# A Nanobody Interface on the Ribosomal Processing Protease Prp

## The chemical problem

The target is the ribosomal processing cysteine protease Prp from a Tissierellia bacterium, and the binder is a nanobody, a single antibody domain. The site combines two kinds of surface. Target residues A34, A38, F41 and V44 on helices, with I54, L56 and M58 on strands, offer a greasy patch. Around it lie polar and acidic groups: S42, N45, D48, D55, S59 and D60. A binder has to cover the first kind of surface while satisfying the second.

Every structure and every effect described here is computed by a structure prediction model; none has been tested by experiment. Both chains are numbered sequentially from their first residue.

Target sequence: MIKVVFEQEDDYILAFSSKGHAGLAAEGEDIVCAAVSALLFSVVNTLDHYRAMIDLRMSDKGYLRCEIKEGHRDKEIQAILQVAKVGIDSIVQEYSQYISVVVIDRRIMSC

Starting nanobody: DVQLQASGGGSVQAGGSLRLSCVASQNIFSLAMWGWYRQVPGSQRERVALILLRFPEYAGSVEGRFTISRDNAKNSIYLQMNNLKPEDSAVYYCRAIALGSYWGQGTQVTVSS

Computed backbone of the complex, before any changes:
């Protein structure tokens, strides 16, 4: 199962991460992994083209974390991050047995 | 069908440097993840470095000594290996992860004391 997390402050997204199965195996899981990877990698690439200050961490075991270090509240950066959120929500609606999404308020977590 | 060709291995003394290259047979991939892996006979392959877009990631044992880089115009990735140690001796493999997973053939690196 793939788990996607969006971290927010004041309803502004500042980070997202994905973890779970890495590019293997069962027919349905391959499709969901491909969709999540294409979506999230495209979002990272677009953020980079808009010169967002990205901290990116990754593994070959299906882990990815993208954090905007500064300026995440910029209107264009939020629009690009919303592509990730809306896209993941749509995949979850169709494939809920393979993927889940959680939204975390980062201020609550830092206490 | 995508094929990867790794090269640049050889023998060096400890403290030396080598640069590995991996070339893809087709234009693949602003969105692919690439990697270098290594294997000593009888062991599992271990991840050495990954790169996605311009963002690298390293195994702790090589961080600060090895640098992965990418040249999209040449469909290539590289591994610059500095301050080599005998424990870095292995067969090195490149890998591309996109819609499928593609491996290159290995290139031998031998570091003598």
């Amino acid at each position: 199962m793939i788990k996607v997390v969006f971290e927010q402050e004041d309803d502004y997204i500042l980070a997202f991460s994905s973890k779970g199965h890495a590019g293997l195996a069962a027919e349905g899981e391959d499709i969901v992994c491909a969709a999540v990877s294409a979506l999230l990698f495209s979002v990272v690439n677009t953020l980079d083209h808009y010169r967002a200050m990205i901290d990116l961490r990754m593994s070959d075991k299906g882990y990815l974390r993208c954090e905007i270090k500064e300026g995440h509240r910029d209107k264009e950066i939020q629009a690009i991050l919303q592509v990730a959120k809306v896209g993941i929500d749509s995949i979850v609606q169709e494939y809920s047995q393979y993927i889940s999404v959680v939204v975390i308020d980062r201020r609550i977590m830092s206490c | 069908d995508v094929q990867l060709q790794a090269s640049g291995g050889g023998s060096v003394q400890a403290g030396g440097s080598l640069r590995l290259s991996c070339v893809a047979s087709q234009n693949i991939f602003s969105l692919a993840m690439w990697g270098w892996y290594r294997q000593v006979p009888g062991s599992q392959r271990e991840r050495v470095a990954l790169i996605l877009l311009r963002f690298p990631e390293y195994a702790g044992s090589v961080e600060g000594r090895f640098t992965i880089s990418r040249d999209n115009a040449k469909n290539s990735i590289y591994l610059q290996m500095n301050n080599l140690k005998p424990e870095d001796s292995a067969v090195y493999y490149c890998r591309a992860i996109a819609l499928g997973s593609y491996w290159g053939q290995g290139t031998q690196v031998t570091v003598s004391s």

In the starting model, the binder's L52 lies against the target's F41, L56 and M58, while the binder's R54 and R95 form salt bridges with the target's D48 and D60. This nanobody is the first parent sequence.

## CDR3, CDR1 and the helical face

The first mutant carries A98F in CDR3. A98 makes no steady contact with the target, so the mutation places a large aromatic ring where there was only a methyl group. Predicted binding is essentially unchanged, and the parent sequence stays. F98 now rests on the target's A38, but the binder's L50 loses its contact with the target's M58. The gain and the loss may roughly cancel.

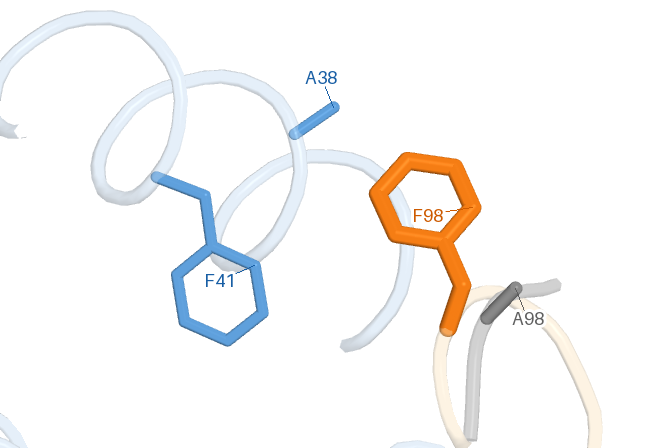
Close-up of A98F, with the old side chain in gray, the new one in orange and the target's A38 and F41 in blue. These views use one predicted model apiece and draw its polar contacts as dashes; the discussion ignores those that don't recur across predictions.

The next mutant combines L31N in CDR1 with P56T in CDR2. L31 sits against the target's F41, S42 and N45, whereas P56 only grazes M58. The pair is predicted to impair binding, and the parent sequence is kept. N31 hydrogen-bonds to the target's S42, T56 still only grazes M58, and the binder's M33 gains F41. Elsewhere, F55 loses D48 and R95 loses its salt bridge with D60. That lost charge pairing may explain the decline, though the model does not show which mutation causes it.

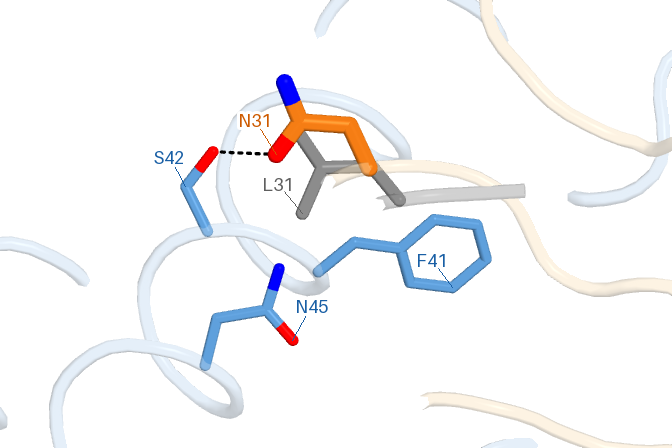
Close-up of L31N, with the target's F41, S42 and N45.

L31N returns in a mutant that also carries A98F and L99A. In the parent sequence, L31 covers F41, S42 and N45, A98 touches nothing steadily, and L99 rests on the target's A34. The modelled interface improves, and this triple mutant becomes the parent sequence. The nanobody shifts on the target: the backbone of N31 hydrogen-bonds to N45, F98 reaches both A38 and F41, and A99 keeps its contact with A34. M33 gains F41, L53 gains D48, and F55 exchanges D48 for D55. An aromatic ring against F41 is a plausible contributor, but the three mutations share the credit.

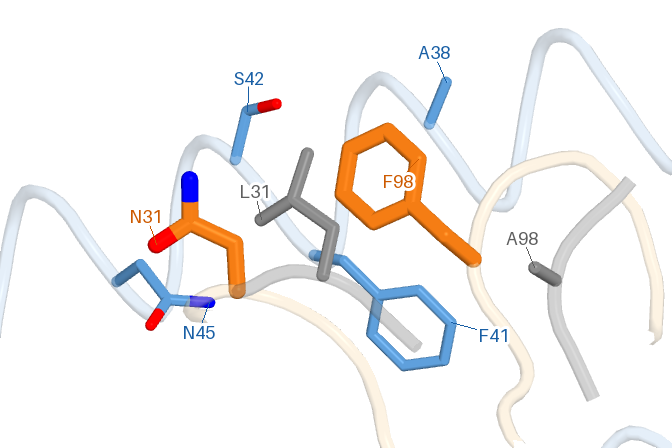
Close-up of L31N and A98F, with the target's A38, F41, S42 and N45.

## CDR2 between D48 and M58

Three neighbouring CDR2 mutations come next: L53I, R54S and F55Y. L53 touches the target's V44, N45, D48 and L56, R54 holds its salt bridge with D48, and F55 lies on I54, D55 and L56. Predicted binding falls sharply, so the parent sequence remains. I53 loses L56, S54 has no steady contact, and Y55 gains a hydrogen bond to D48 but gives up D55. The backbone hydrogen bond from N31 to N45 also disappears. Losing the positive charge opposite D48 is a likely cost, although the other two mutations may contribute.

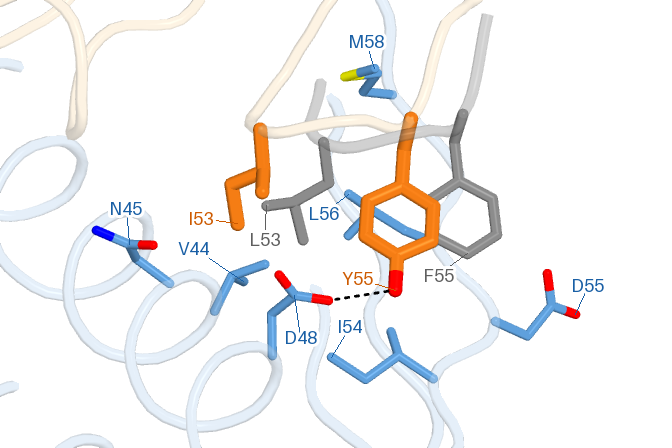
Close-up of L53I and F55Y, with the target's V44, N45, D48, I54, D55, L56 and M58.

The following mutant pairs N31V with L52R. N31 contacts N45 through both packing and its backbone hydrogen bond, and L52 fills the space against the target's F41, L56 and M58. The modelled interface deteriorates severely, and the parent sequence stands. The model settles on no reliable placement, so new contacts cannot be read. A charged arginine is probably poorly suited to such greasy surroundings, but N31V is not tested separately.

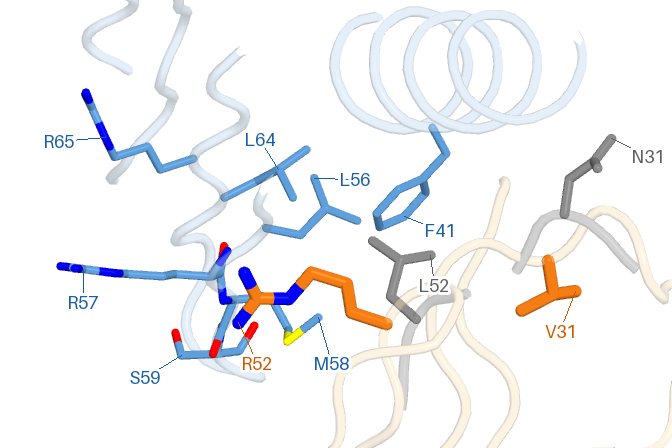
Close-up of N31V and L52R, with the variant laid onto the earlier design's pose and the target's F41, L56, R57, M58, S59, L64 and R65.

In another mutant, M33F, L52V and I97Y change three hydrophobic positions at once. M33 touches F41 and M58, L52 touches F41, L56 and M58, and I97 merely brushes F41. This combination is predicted to impair binding strongly, leaving the parent sequence in place. Again no dependable placement emerges. The altered side-chain sizes may disturb the fit, but the result cannot be assigned to any one of them.

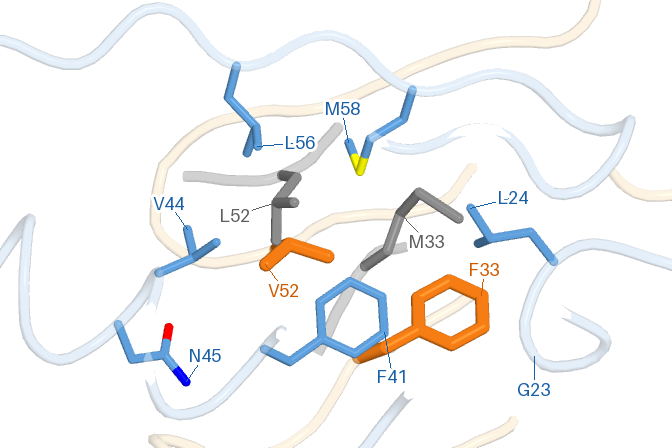
Close-up of M33F and L52V, with the target's G23, L24, F41, V44, N45, L56 and M58.

L52I, F55E and F98L form the next mutant. L52 has the same three hydrophobic partners, F55 covers I54, D55 and L56, and F98 lies against A38 and F41. The modelled interface worsens greatly, and the parent sequence is retained. Without a trustworthy pose, there are no contacts to compare. The negative charge of E55 would probably be unwelcome beside the target's D55, but the other changes could matter too.

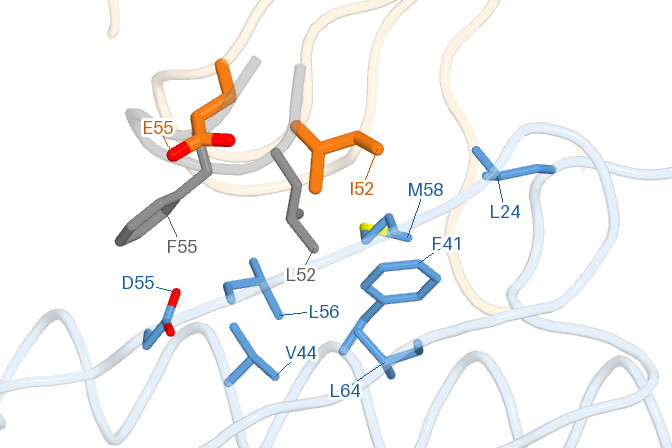
Close-up of L52I and F55E, with the target's L24, F41, V44, D55, L56, M58 and L64.

## From the CDR1 interior to the rim near M58

W34M replaces a CDR1 tryptophan that has no steady contact with the target. Predicted binding barely moves, and the parent sequence is unchanged. M34 makes no target contact either, although the neighbouring M33 loses F41. The small effect is consistent with a position that lies away from the target.

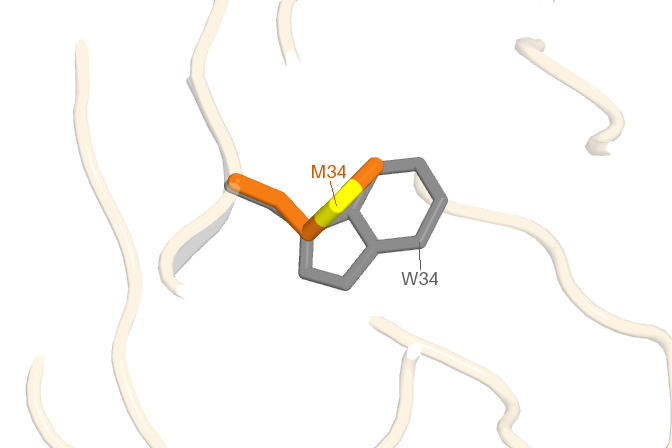
Close-up of W34M, where no target residue is close enough to be drawn.

E57D shortens an acidic CDR2 side chain that rests on the target's M58. The model sees no meaningful difference, so the parent sequence carries on. D57 keeps the contact with M58, and the likely reason for the neutral result is that the charge is the same and the size nearly so.

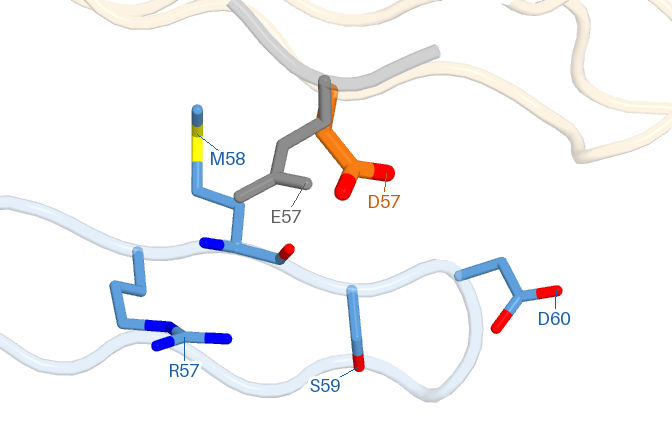
Close-up of E57D, with the target's R57, M58, S59 and D60.

The next mutant joins L50I, I97N and F98V. L50 touches the target's S59 and D60, I97 grazes F41, and F98 covers A38 and F41. Predicted binding drops steeply, and the parent sequence is kept. I50 exchanges D60 for M58, N97 still only grazes F41, and V98 retains A38 but loses F41. N31 trades its backbone hydrogen bond to N45 for a hydrogen bond to S42, while F55 loses D55 and A99 loses A34. The smaller, non-aromatic V98 may leave F41 poorly covered, though three mutations are involved.

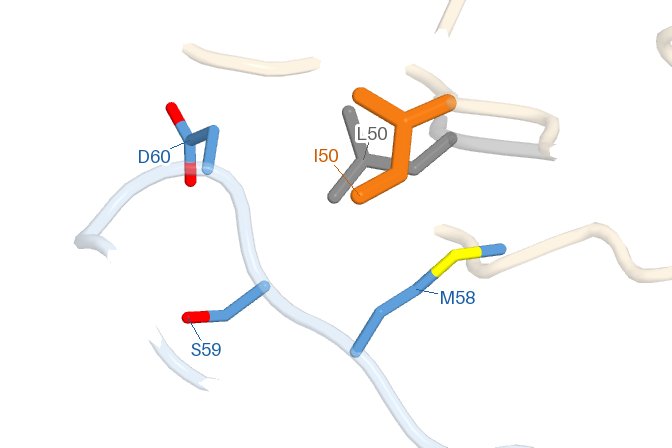
Close-up of L50I, with the target's M58, S59 and D60.

## The border at M58, S59 and D60

E57W puts a large aromatic side chain where E57 touches only M58. The modelled interface improves, and the mutant becomes the parent sequence. W57 spans M58, S59 and D60, and the side chain of the binder's R47 hydrogen-bonds to the backbone of D60. In return, Y37 loses its hydrogen bond and packing with D60, and L50 loses its firm contact with S59. The broader surface of tryptophan probably outweighs these losses.

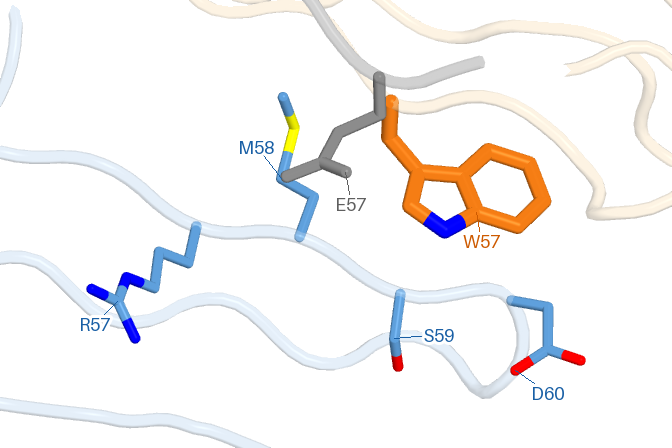
Close-up of E57W, with the target's R57, M58, S59 and D60.

Close by, L50T alters a leucine that now only skims M58 and S59. Binding is predicted to weaken, and the parent sequence remains. T50 skims M58 alone. Threonine is smaller and more polar, so it probably offers M58 a poorer hydrophobic partner.

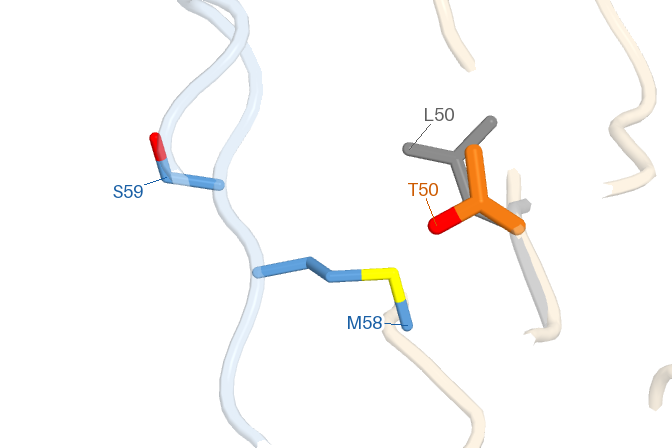
Close-up of L50T, with the target's M58 and S59.

L52Q changes a single residue, the leucine set against F41, L56 and M58. The modelled interface deteriorates drastically, and the parent sequence is retained. No credible pose survives from which to read contacts. Here one mutation accounts for the whole effect, and the likely reason is that a polar amide suits this hydrophobic pocket badly.

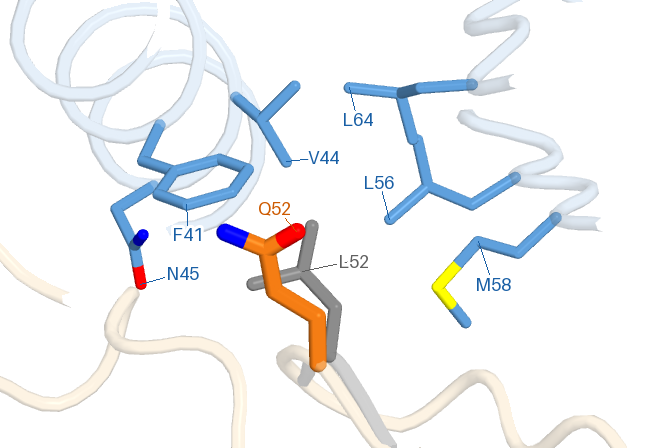
Close-up of L52Q, with the variant laid onto the earlier design's pose and the target's F41, V44, N45, L56, M58 and L64.

L50V and I97L reshape two aliphatic side chains together. L50 skims M58 and S59, and I97 brushes F41. The pair is predicted to improve binding and becomes the parent sequence. V50 now sits firmly on M58, and L97 does the same on F41. The side chain of R47 moves its hydrogen bond from the backbone of D60 to that of S59 and no longer packs against D60. Closer hydrophobic contact is a reasonable explanation, but the two mutations cannot be ranked.

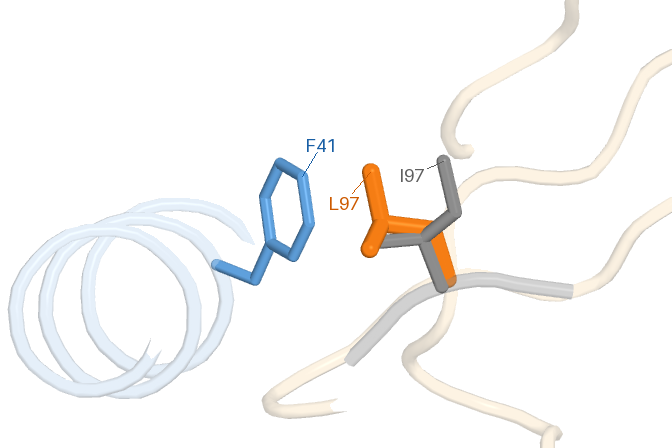
Close-up of I97L, with the target's F41.

W57E restores the original glutamate at a position where W57 covers M58, S59 and D60. Predicted binding suffers a large loss, and the parent sequence stays. The side chain of E57 hydrogen-bonds to the backbone of M58 and still packs there, but S59 and D60 are uncovered and V50 loses M58. The hydrogen bond apparently does not make up for the missing aromatic surface.

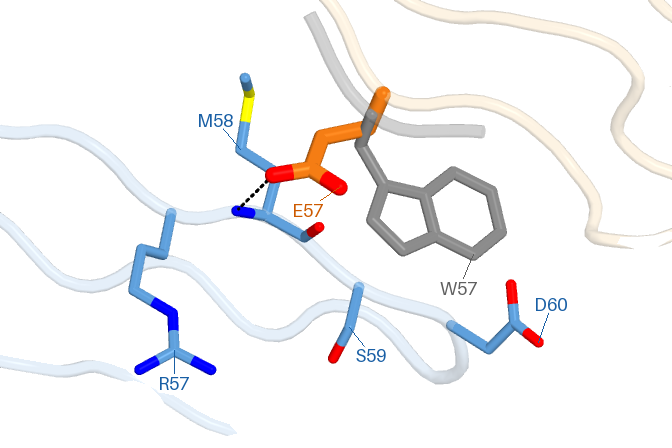
Close-up of W57E, with the target's R57, M58, S59 and D60.

## Aromatic side chains at the helix and strands

F98Y adds one hydroxyl group to the ring that lies on A38 and F41. The modelled interface becomes much worse, and the parent sequence is kept. Y98 holds both contacts and gains a hydrogen bond to S42, while L53 gains N45. The contacts therefore do not explain the loss.

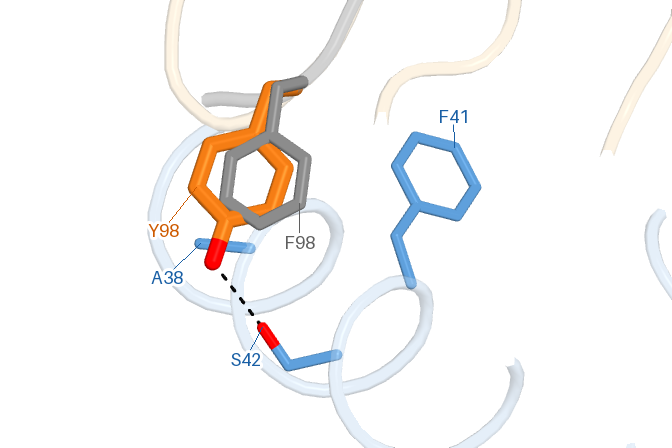
Close-up of F98Y, with the target's A38, F41 and S42.

N31T, F55M and L97F follow in one mutant. N31 contacts N45, F55 covers I54, D55 and L56, and L97 lies on F41. The combination is predicted to impair binding severely, so the parent sequence holds. The model offers no firm pose, and neither the contacts nor the grouping shows which mutation is responsible.

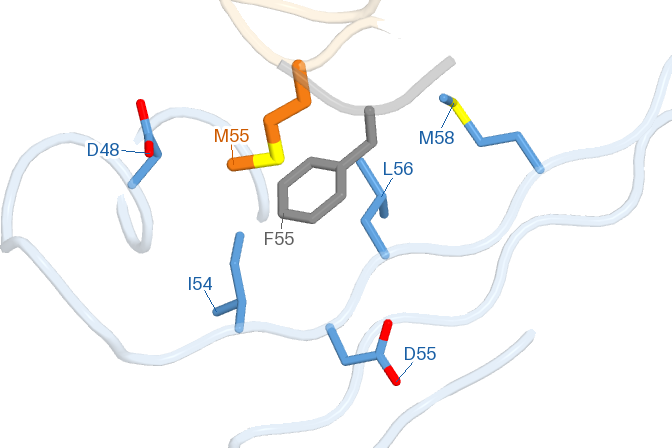
Close-up of F55M, with the target's D48, I54, D55, L56 and M58.

The last mutant unites N31T, F55W and A99F. N31 and F55 have the contacts just described, and A99 grazes A34 and A38. Predicted binding collapses, and the parent sequence is final. T31 still packs on N45 but lacks the backbone hydrogen bond, W55 loses D55, and F99 sits firmly on A34 and A38. L53 gains N45, but V50 loses M58. The two larger aromatic side chains may crowd the interface, though their effects are not separated.

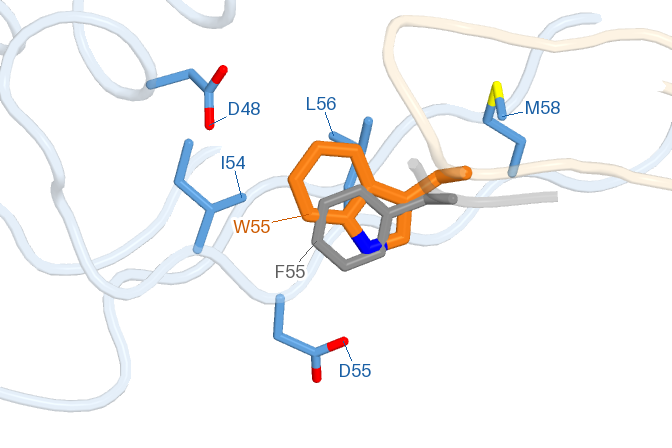
Close-up of F55W, with the target's D48, I54, D55, L56 and M58.

The best design is thus the parent carrying L31N, L50V, E57W, I97L, A98F and L99A, with a predicted interface far better than that of the starting nanobody.

Final nanobody: DVQLQASGGGSVQAGGSLRLSCVASQNIFSNAMWGWYRQVPGSQRERVAVILLRFPWYAGSVEGRFTISRDNAKNSIYLQMNNLKPEDSAVYYCRALFAGSYWGQGTQVTVSS

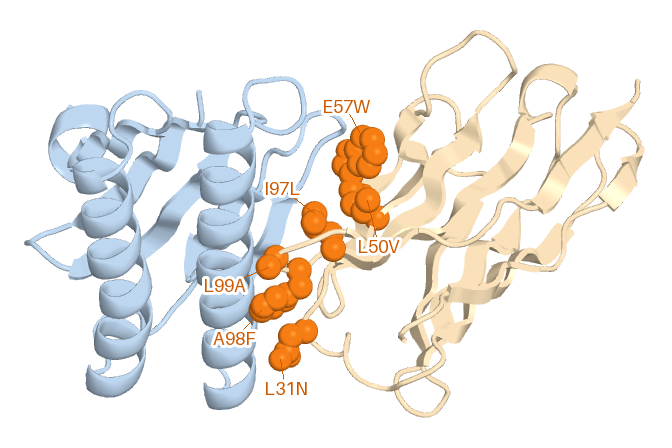
The whole final complex, with the target in pale blue, the binder in pale orange and the side chains that differ from the start as orange spheres.

## What this site asks of a binder

The predictions favor a hydrophobic centre with polar anchors at its edge. The clearest requirement is at binder position 52, where leucine meets the target's F41, L56 and M58. Glutamine alone is highly damaging there, and arginine, valine and isoleucine appear only in mutants that fail badly. Position 98 favors phenylalanine against A38 and F41. It is neutral when first introduced alone, but in the later parent even tyrosine is costly.

At position 57, tryptophan is favored for its reach across M58, S59 and D60. Aspartate merely matches glutamate, and returning from tryptophan to glutamate is costly. Position 50 needs a compact aliphatic side chain facing M58: valine belongs to an improving pair, while threonine alone is unfavorable. Leucine at position 97 suits F41, although its benefit is shared with valine 50.

Other preferences are less certain because the mutations came in groups. Phenylalanine at position 55 is best left alone, since tyrosine, glutamate, methionine and tryptophan all occur in poor combinations. Arginine at position 54 gives the acidic D48 a positive partner, and asparagine at position 31 can anchor N45 through its backbone. Alanine at position 99 is compatible with the improved pose. The predictions advise against placing polar or charged groups in the greasy centre, and against assuming that one more hydrogen bond will repay a disturbed hydrophobic fit.